Biochemist: Which surface does this nanobody cover on the DUF3168 domain-containing protein from Betaproteobacteria? Here are the sequences, each numbered sequentially rather than by an antibody scheme.

Target: MADPLAWEMALTRAEFLRLLPVAVGDAPFRIDGDGIVSNGGPPPWRIRLEDRPPRAFGPVGIPVLAVTLEVDADGAARDAFIARFLLGYQRAGG

Starting binder: QVQLQESGGGLVQAGGSLRLSCAASGSIPNIHSMGWYRQAPGKQREFVAISDDRGTFYAGSVKGRFTISRDNAKNTVYLQMNSLEPEDTAVYYCNVIAGPFSYWGQGTQVTVSA

Structural biologist: It covers the target's N-terminal strand around Glu8, the stretch from Arg55 to Ile62, and the C-terminal helix and tail from Leu86 onward. All the structures and binding outcomes here are computed, not measured.

Biochemist: If we introduce H32L+F57V+P100F, should we expect the binder to improve?

Structural biologist: No, expect a decline. Binder Phe100 reaches target Leu19 and Ala92, but Leu32 only grazes target Gly93, and binder Val57 meets target Gly58 instead of Phe57, Pro59 and Val60. Losing that aromatic cover may hurt, though no change is isolated.

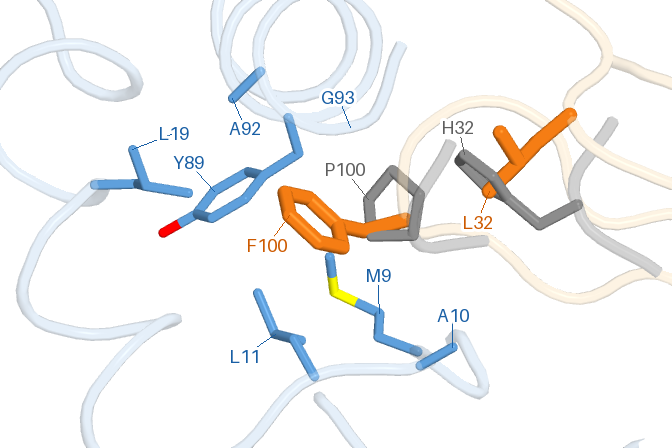
P100F and H32L near target Leu11, Tyr89 and Gly93, with old side chains gray, new ones orange and target residues blue. Throughout, dashed lines are the polar contacts of just the one model drawn; the discussion ignores those that don't recur across predictions.

Biochemist: Does F101N impair predicted binding?

Structural biologist: Yes, severely, and the binder cannot be placed reliably. Its Phe101, in CDR3, lies against target Trp7, Met9, Leu86, Tyr89 and Gln90. A polar amide probably suits this largely hydrophobic patch poorly.

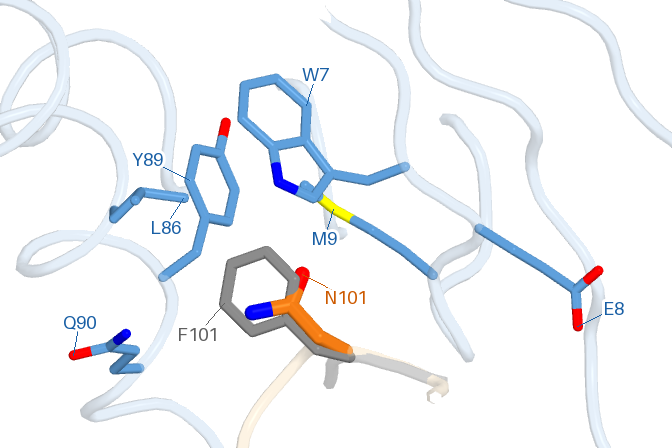
F101N, laid onto the parent's pose, beside target Trp7, Met9 and Tyr89.

Biochemist: Should I prioritize D52L when choosing binders to make?

Structural biologist: No, predicted binding falls. In CDR2, Leu52 rests against target Val60, which Asp52 only brushes, but binder Arg54 loses its hydrogen bond to the target's Gly61 backbone. The new contact may come at its neighbors' expense.

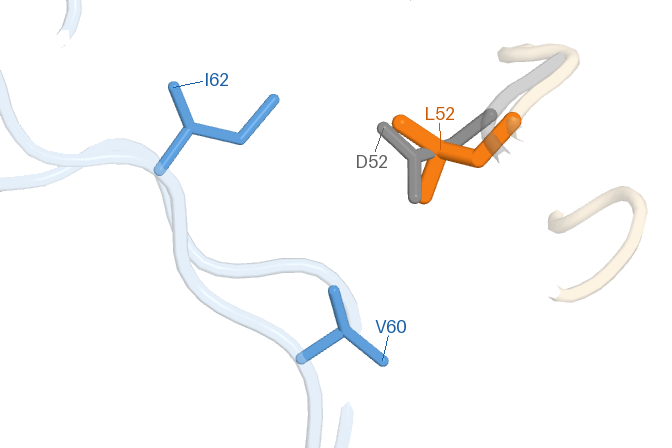
D52L beside target Val60 and Ile62.

Biochemist: Is G99S+F101N+S102A predicted to make the binder stickier?

Structural biologist: No, much less sticky, with no dependable placement. Alanine removes the binder's Ser102 hydroxyl, beside target Glu8 and Arg55, while binder Gly99 has little contact to lose. F101N alone already does this badly, so the other changes cannot be judged.

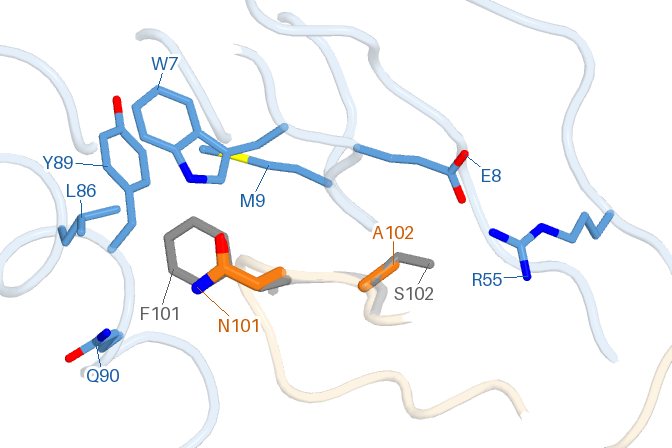
F101N and S102A, laid onto the parent's pose, near target Trp7, Glu8 and Arg55.

Biochemist: Compare P29Y+R54V+S102K with the parent sequence: which is predicted to bind more tightly?

Structural biologist: The parent, by far; the variant's position is uncertain. Binder Ser102 hydrogen-bonds to target Glu8 and Arg55, where a long, positive lysine might crowd or repel the arginine. The changes in CDR1 and CDR2 could also contribute.

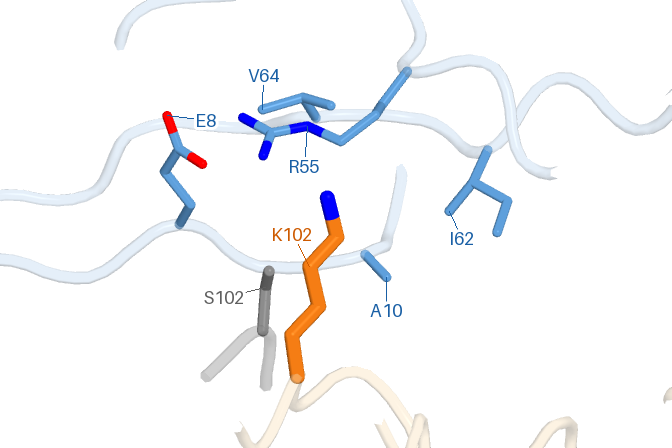
S102K beside target Glu8 and Arg55.

Biochemist: Does the F101L variant bind less or more avidly in the predictions?

Structural biologist: Less avidly. Binder Leu101 keeps target Trp7, Met9 and Gln90 but gives up Leu86 and Tyr89. Its hydrophobic character may explain why it fares better than asparagine.

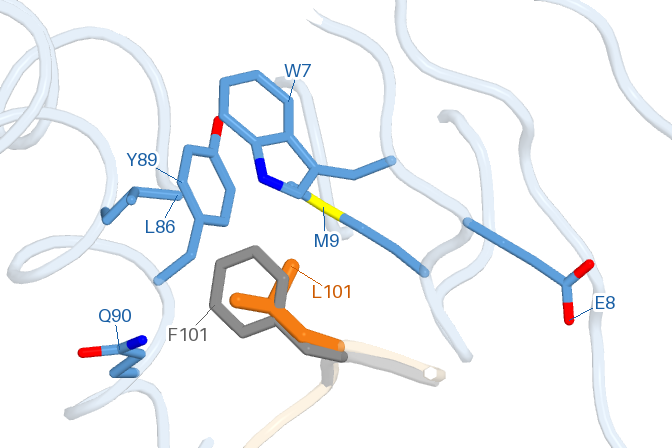
F101L among target Trp7, Met9, Leu86 and Tyr89.

Biochemist: Should we expect R54Y+F57V+P100L to improve the binder?

Structural biologist: No, expect a steep decline, without a trustworthy complex. It replaces the binder's Arg54 and Phe57, which cover target Val60, and Pro100, which sits against target Leu11 and Tyr89. With separate patches altered together, the cause stays open.

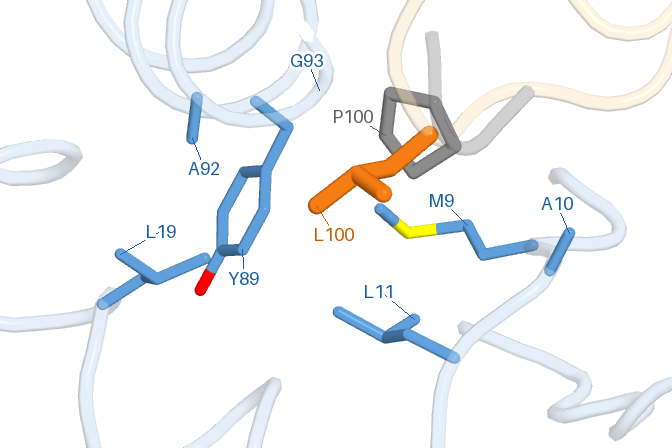
P100L near target Leu11, Leu19 and Tyr89.

Biochemist: Does P29I+H32R+F101V impair predicted binding?

Structural biologist: No, it improves it, and this becomes the parent sequence. In CDR1, Pro29 only skims target Gln90, whereas Ile29 lies along Leu87, Gln90 and Arg91. The binder's Ser27 and Ile29 backbones and its Asn30 now hydrogen-bond to that glutamine.

Binder Arg32 is only loosely near the target's tail, and Val101 retains target Trp7, Met9 and Tyr89. Binder Arg54 lets go of target Val60 and Gly61. A better grip on the helix is a plausible explanation, but no single change can take the credit.

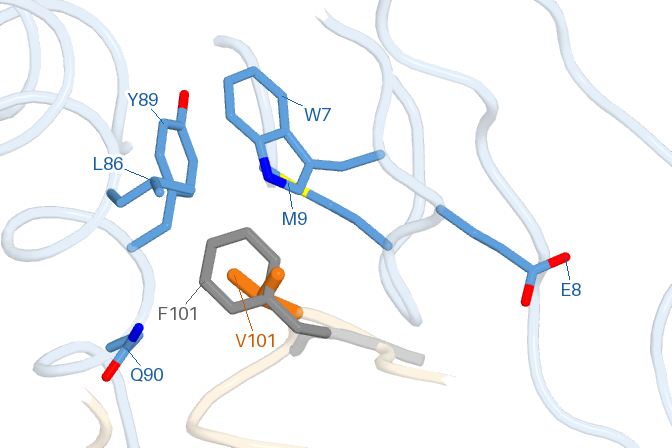
F101V among target Trp7, Met9 and Tyr89.

Biochemist: Should I prioritize D52L on this new parent?

Structural biologist: No, predicted binding falls sharply. Like the aspartate, binder Leu52 scarcely reaches target Phe57, while binder Ser27 and Ile29 lose their hydrogen bonds to target Gln90. The local contacts don't explain that distant effect.

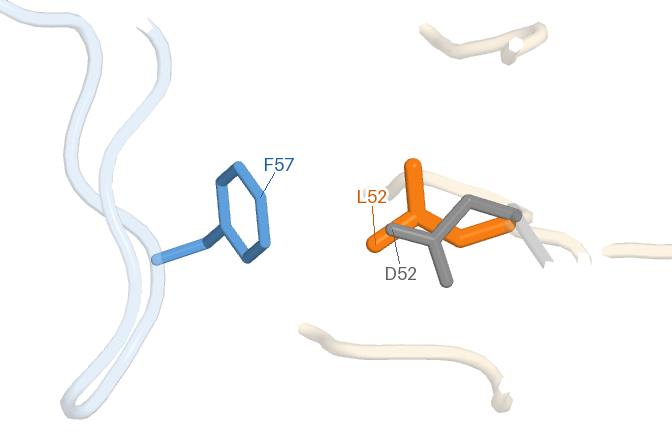
D52L near target Phe57, with the parent laid onto the variant's pose.

Biochemist: Is V101L predicted to make it stickier?

Structural biologist: No, less sticky. Binder Leu101 keeps valine's partners and adds target Leu86 and Gln90, so the contacts don't account for the decline. Touching more of the target is no guarantee of a better fit.

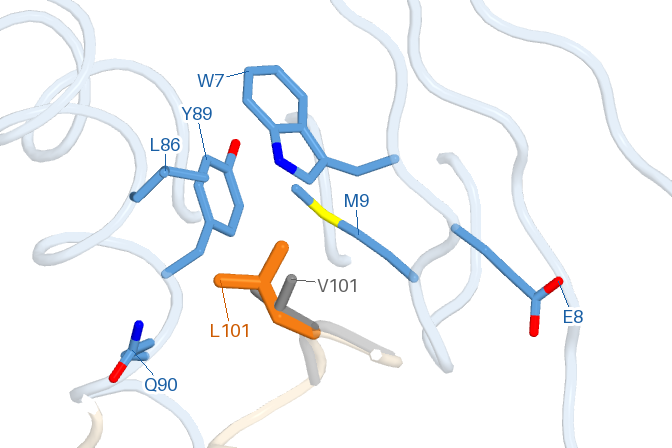
V101L among target Trp7, Leu86, Tyr89 and Gln90.

Biochemist: Which is predicted to bind more tightly, S33K+D52E+N95S or the parent sequence?

Structural biologist: The parent. Binder Lys33 trades serine's contact with target Phe57 for Ile62 and the Gly94 backbone. Binder Glu52 stays peripheral, and Ser95 preserves the hydrogen bond to target Arg55. CDR1 again loses bonds to target Gln90, which may underlie the drop.

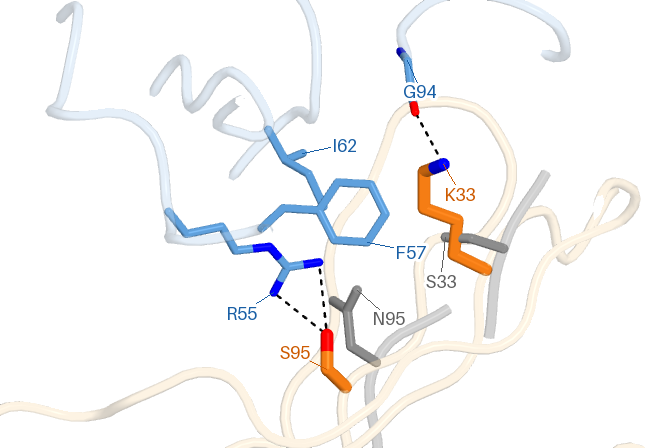
S33K and N95S near target Arg55, Phe57, Ile62 and Gly94.

Biochemist: Is N30Y+D52N+V101T modelled as binding less or more avidly?

Structural biologist: Far less avidly, with no convincing placement. Binder Asn30 hydrogen-bonds to the target backbone at Gln90 and Ala92, which tyrosine may be unable to mimic. Threonine keeps valine's shape but brings a hydroxyl into the hydrophobic patch. Any of these changes could be responsible.

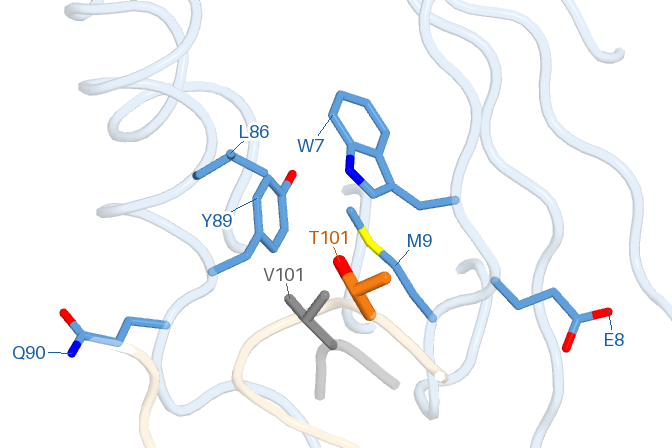
V101T beside target Trp7, Met9 and Tyr89.

Biochemist: If we introduce V101S, should we expect an improvement?

Structural biologist: No, expect a large decline, and the binder finds no reliable position. Serine removes the methyl groups that binder Val101 offers target Trp7, Met9 and Tyr89. Together with asparagine, this suggests the site needs nonpolar bulk.

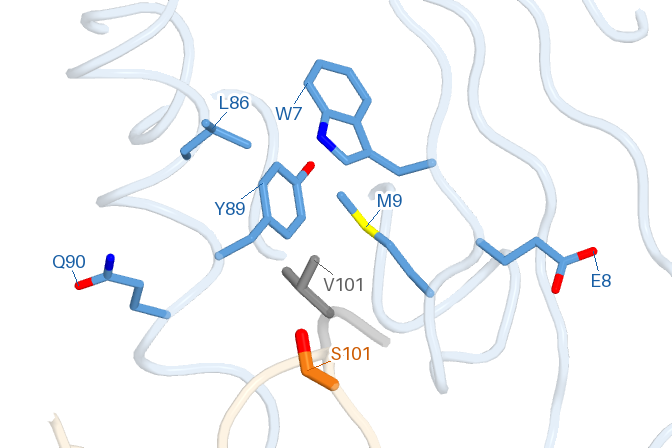
V101S beside target Trp7, Met9 and Tyr89.

Biochemist: Does P100V impair predicted binding?

Structural biologist: No, it improves it, so this variant is now the parent sequence. Binder Val100 keeps proline's backbone hydrogen bond to target Ala10 and its contacts with Leu11 and Tyr89, adding contact with Ala92 and a backbone bond to Tyr89. Binder Gly99 also pairs with the target's Gln90 backbone.

Proline has no backbone NH, so freeing that donor probably helps. The earlier phenylalanine and leucine have one too, but they are bulkier and come with other changes.

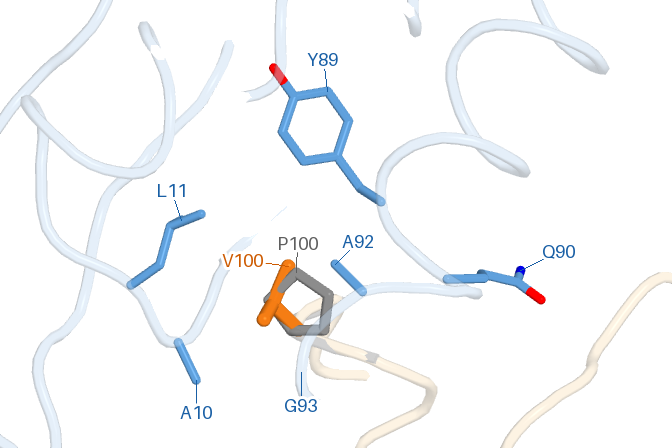
P100V among target Ala10, Leu11, Tyr89 and Ala92.

Biochemist: Should I prioritize G99F?

Structural biologist: No, predicted binding falls steeply. Binder Phe99 lies against target Tyr89 through Ala92, but glycine's backbone bond to Gln90 disappears, as do CDR1 hydrogen bonds to target Gln90 and Arg91. The ring probably holds the loops away from the helix end.

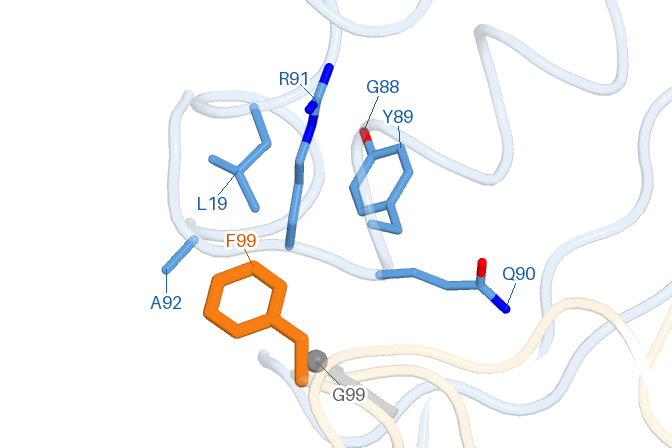
G99F beside target Tyr89, Gln90, Arg91 and Ala92.

Biochemist: Is V101P predicted to make the binder stickier?

Structural biologist: No, far less sticky. Binder Pro101 keeps target Tyr89 and Gln90 but loses Trp7, and contacts around target Phe57 rearrange. Although nonpolar, proline restricts the backbone and may distort CDR3.

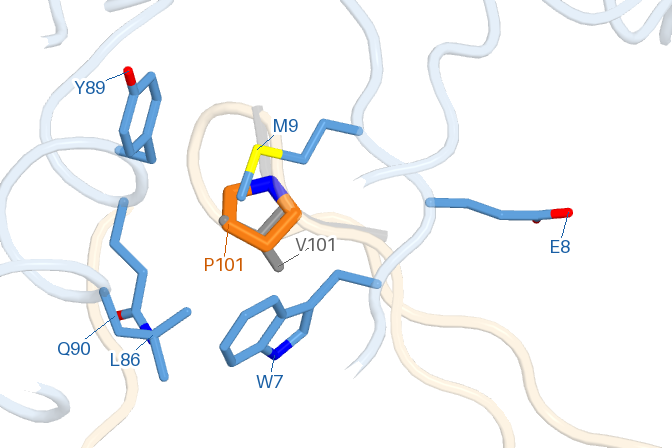
V101P near target Trp7, Tyr89 and Gln90.

Biochemist: Which design comes out best overall?

Structural biologist: The one carrying P29I+H32R+P100V+F101V. It is predicted to bind far better than the starting binder, with a confidently modelled interface.

Final binder: QVQLQESGGGLVQAGGSLRLSCAASGSIINIRSMGWYRQAPGKQREFVAISDDRGTFYAGSVKGRFTISRDNAKNTVYLQMNSLEPEDTAVYYCNVIAGVVSYWGQGTQVTVSA

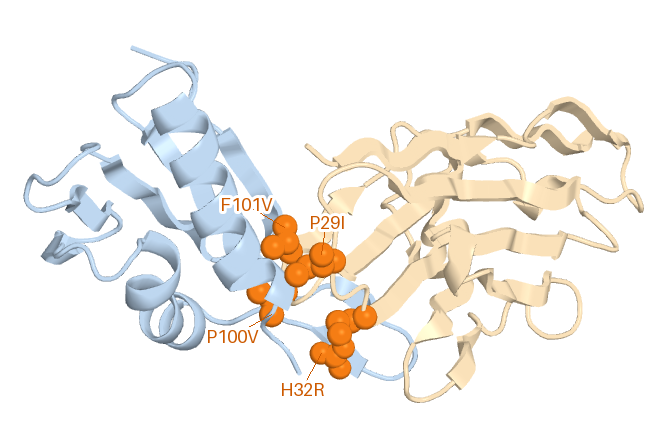
The whole final complex, with the target pale blue, the binder pale orange and side chains that differ from the start as orange spheres.

Biochemist: So what does this target want from a binder?

Structural biologist: The predictions favor a CDR3 whose backbone can hydrogen-bond to both the target's N-terminal strand and its helix end. That means glycine at binder position 99, next to target Gln90, and compact hydrophobic valines at 100 and 101, against target Leu11, Tyr89 and Trp7. Binder Ser102 supplies a small polar group between target Glu8 and Arg55, though it is never changed alone.

In CDR1, the favored design has hydrophobic Ile29 against target Leu87, and Asn30 bonding to the target backbone from Gln90 to Ala92. Elsewhere, binder Tyr37 and Asn95 hydrogen-bond to target Arg55, while binder Ile50 and Ile97 give target Phe57 nonpolar cover. These roles rest mainly on modelled contacts.

The predictions disfavor polar residues, proline or leucine at binder position 101, an aromatic ring at 99, and leucine in place of Asp52. They also caution against gaining hydrophobic contact at the cost of the hydrogen bonds around target Gln90.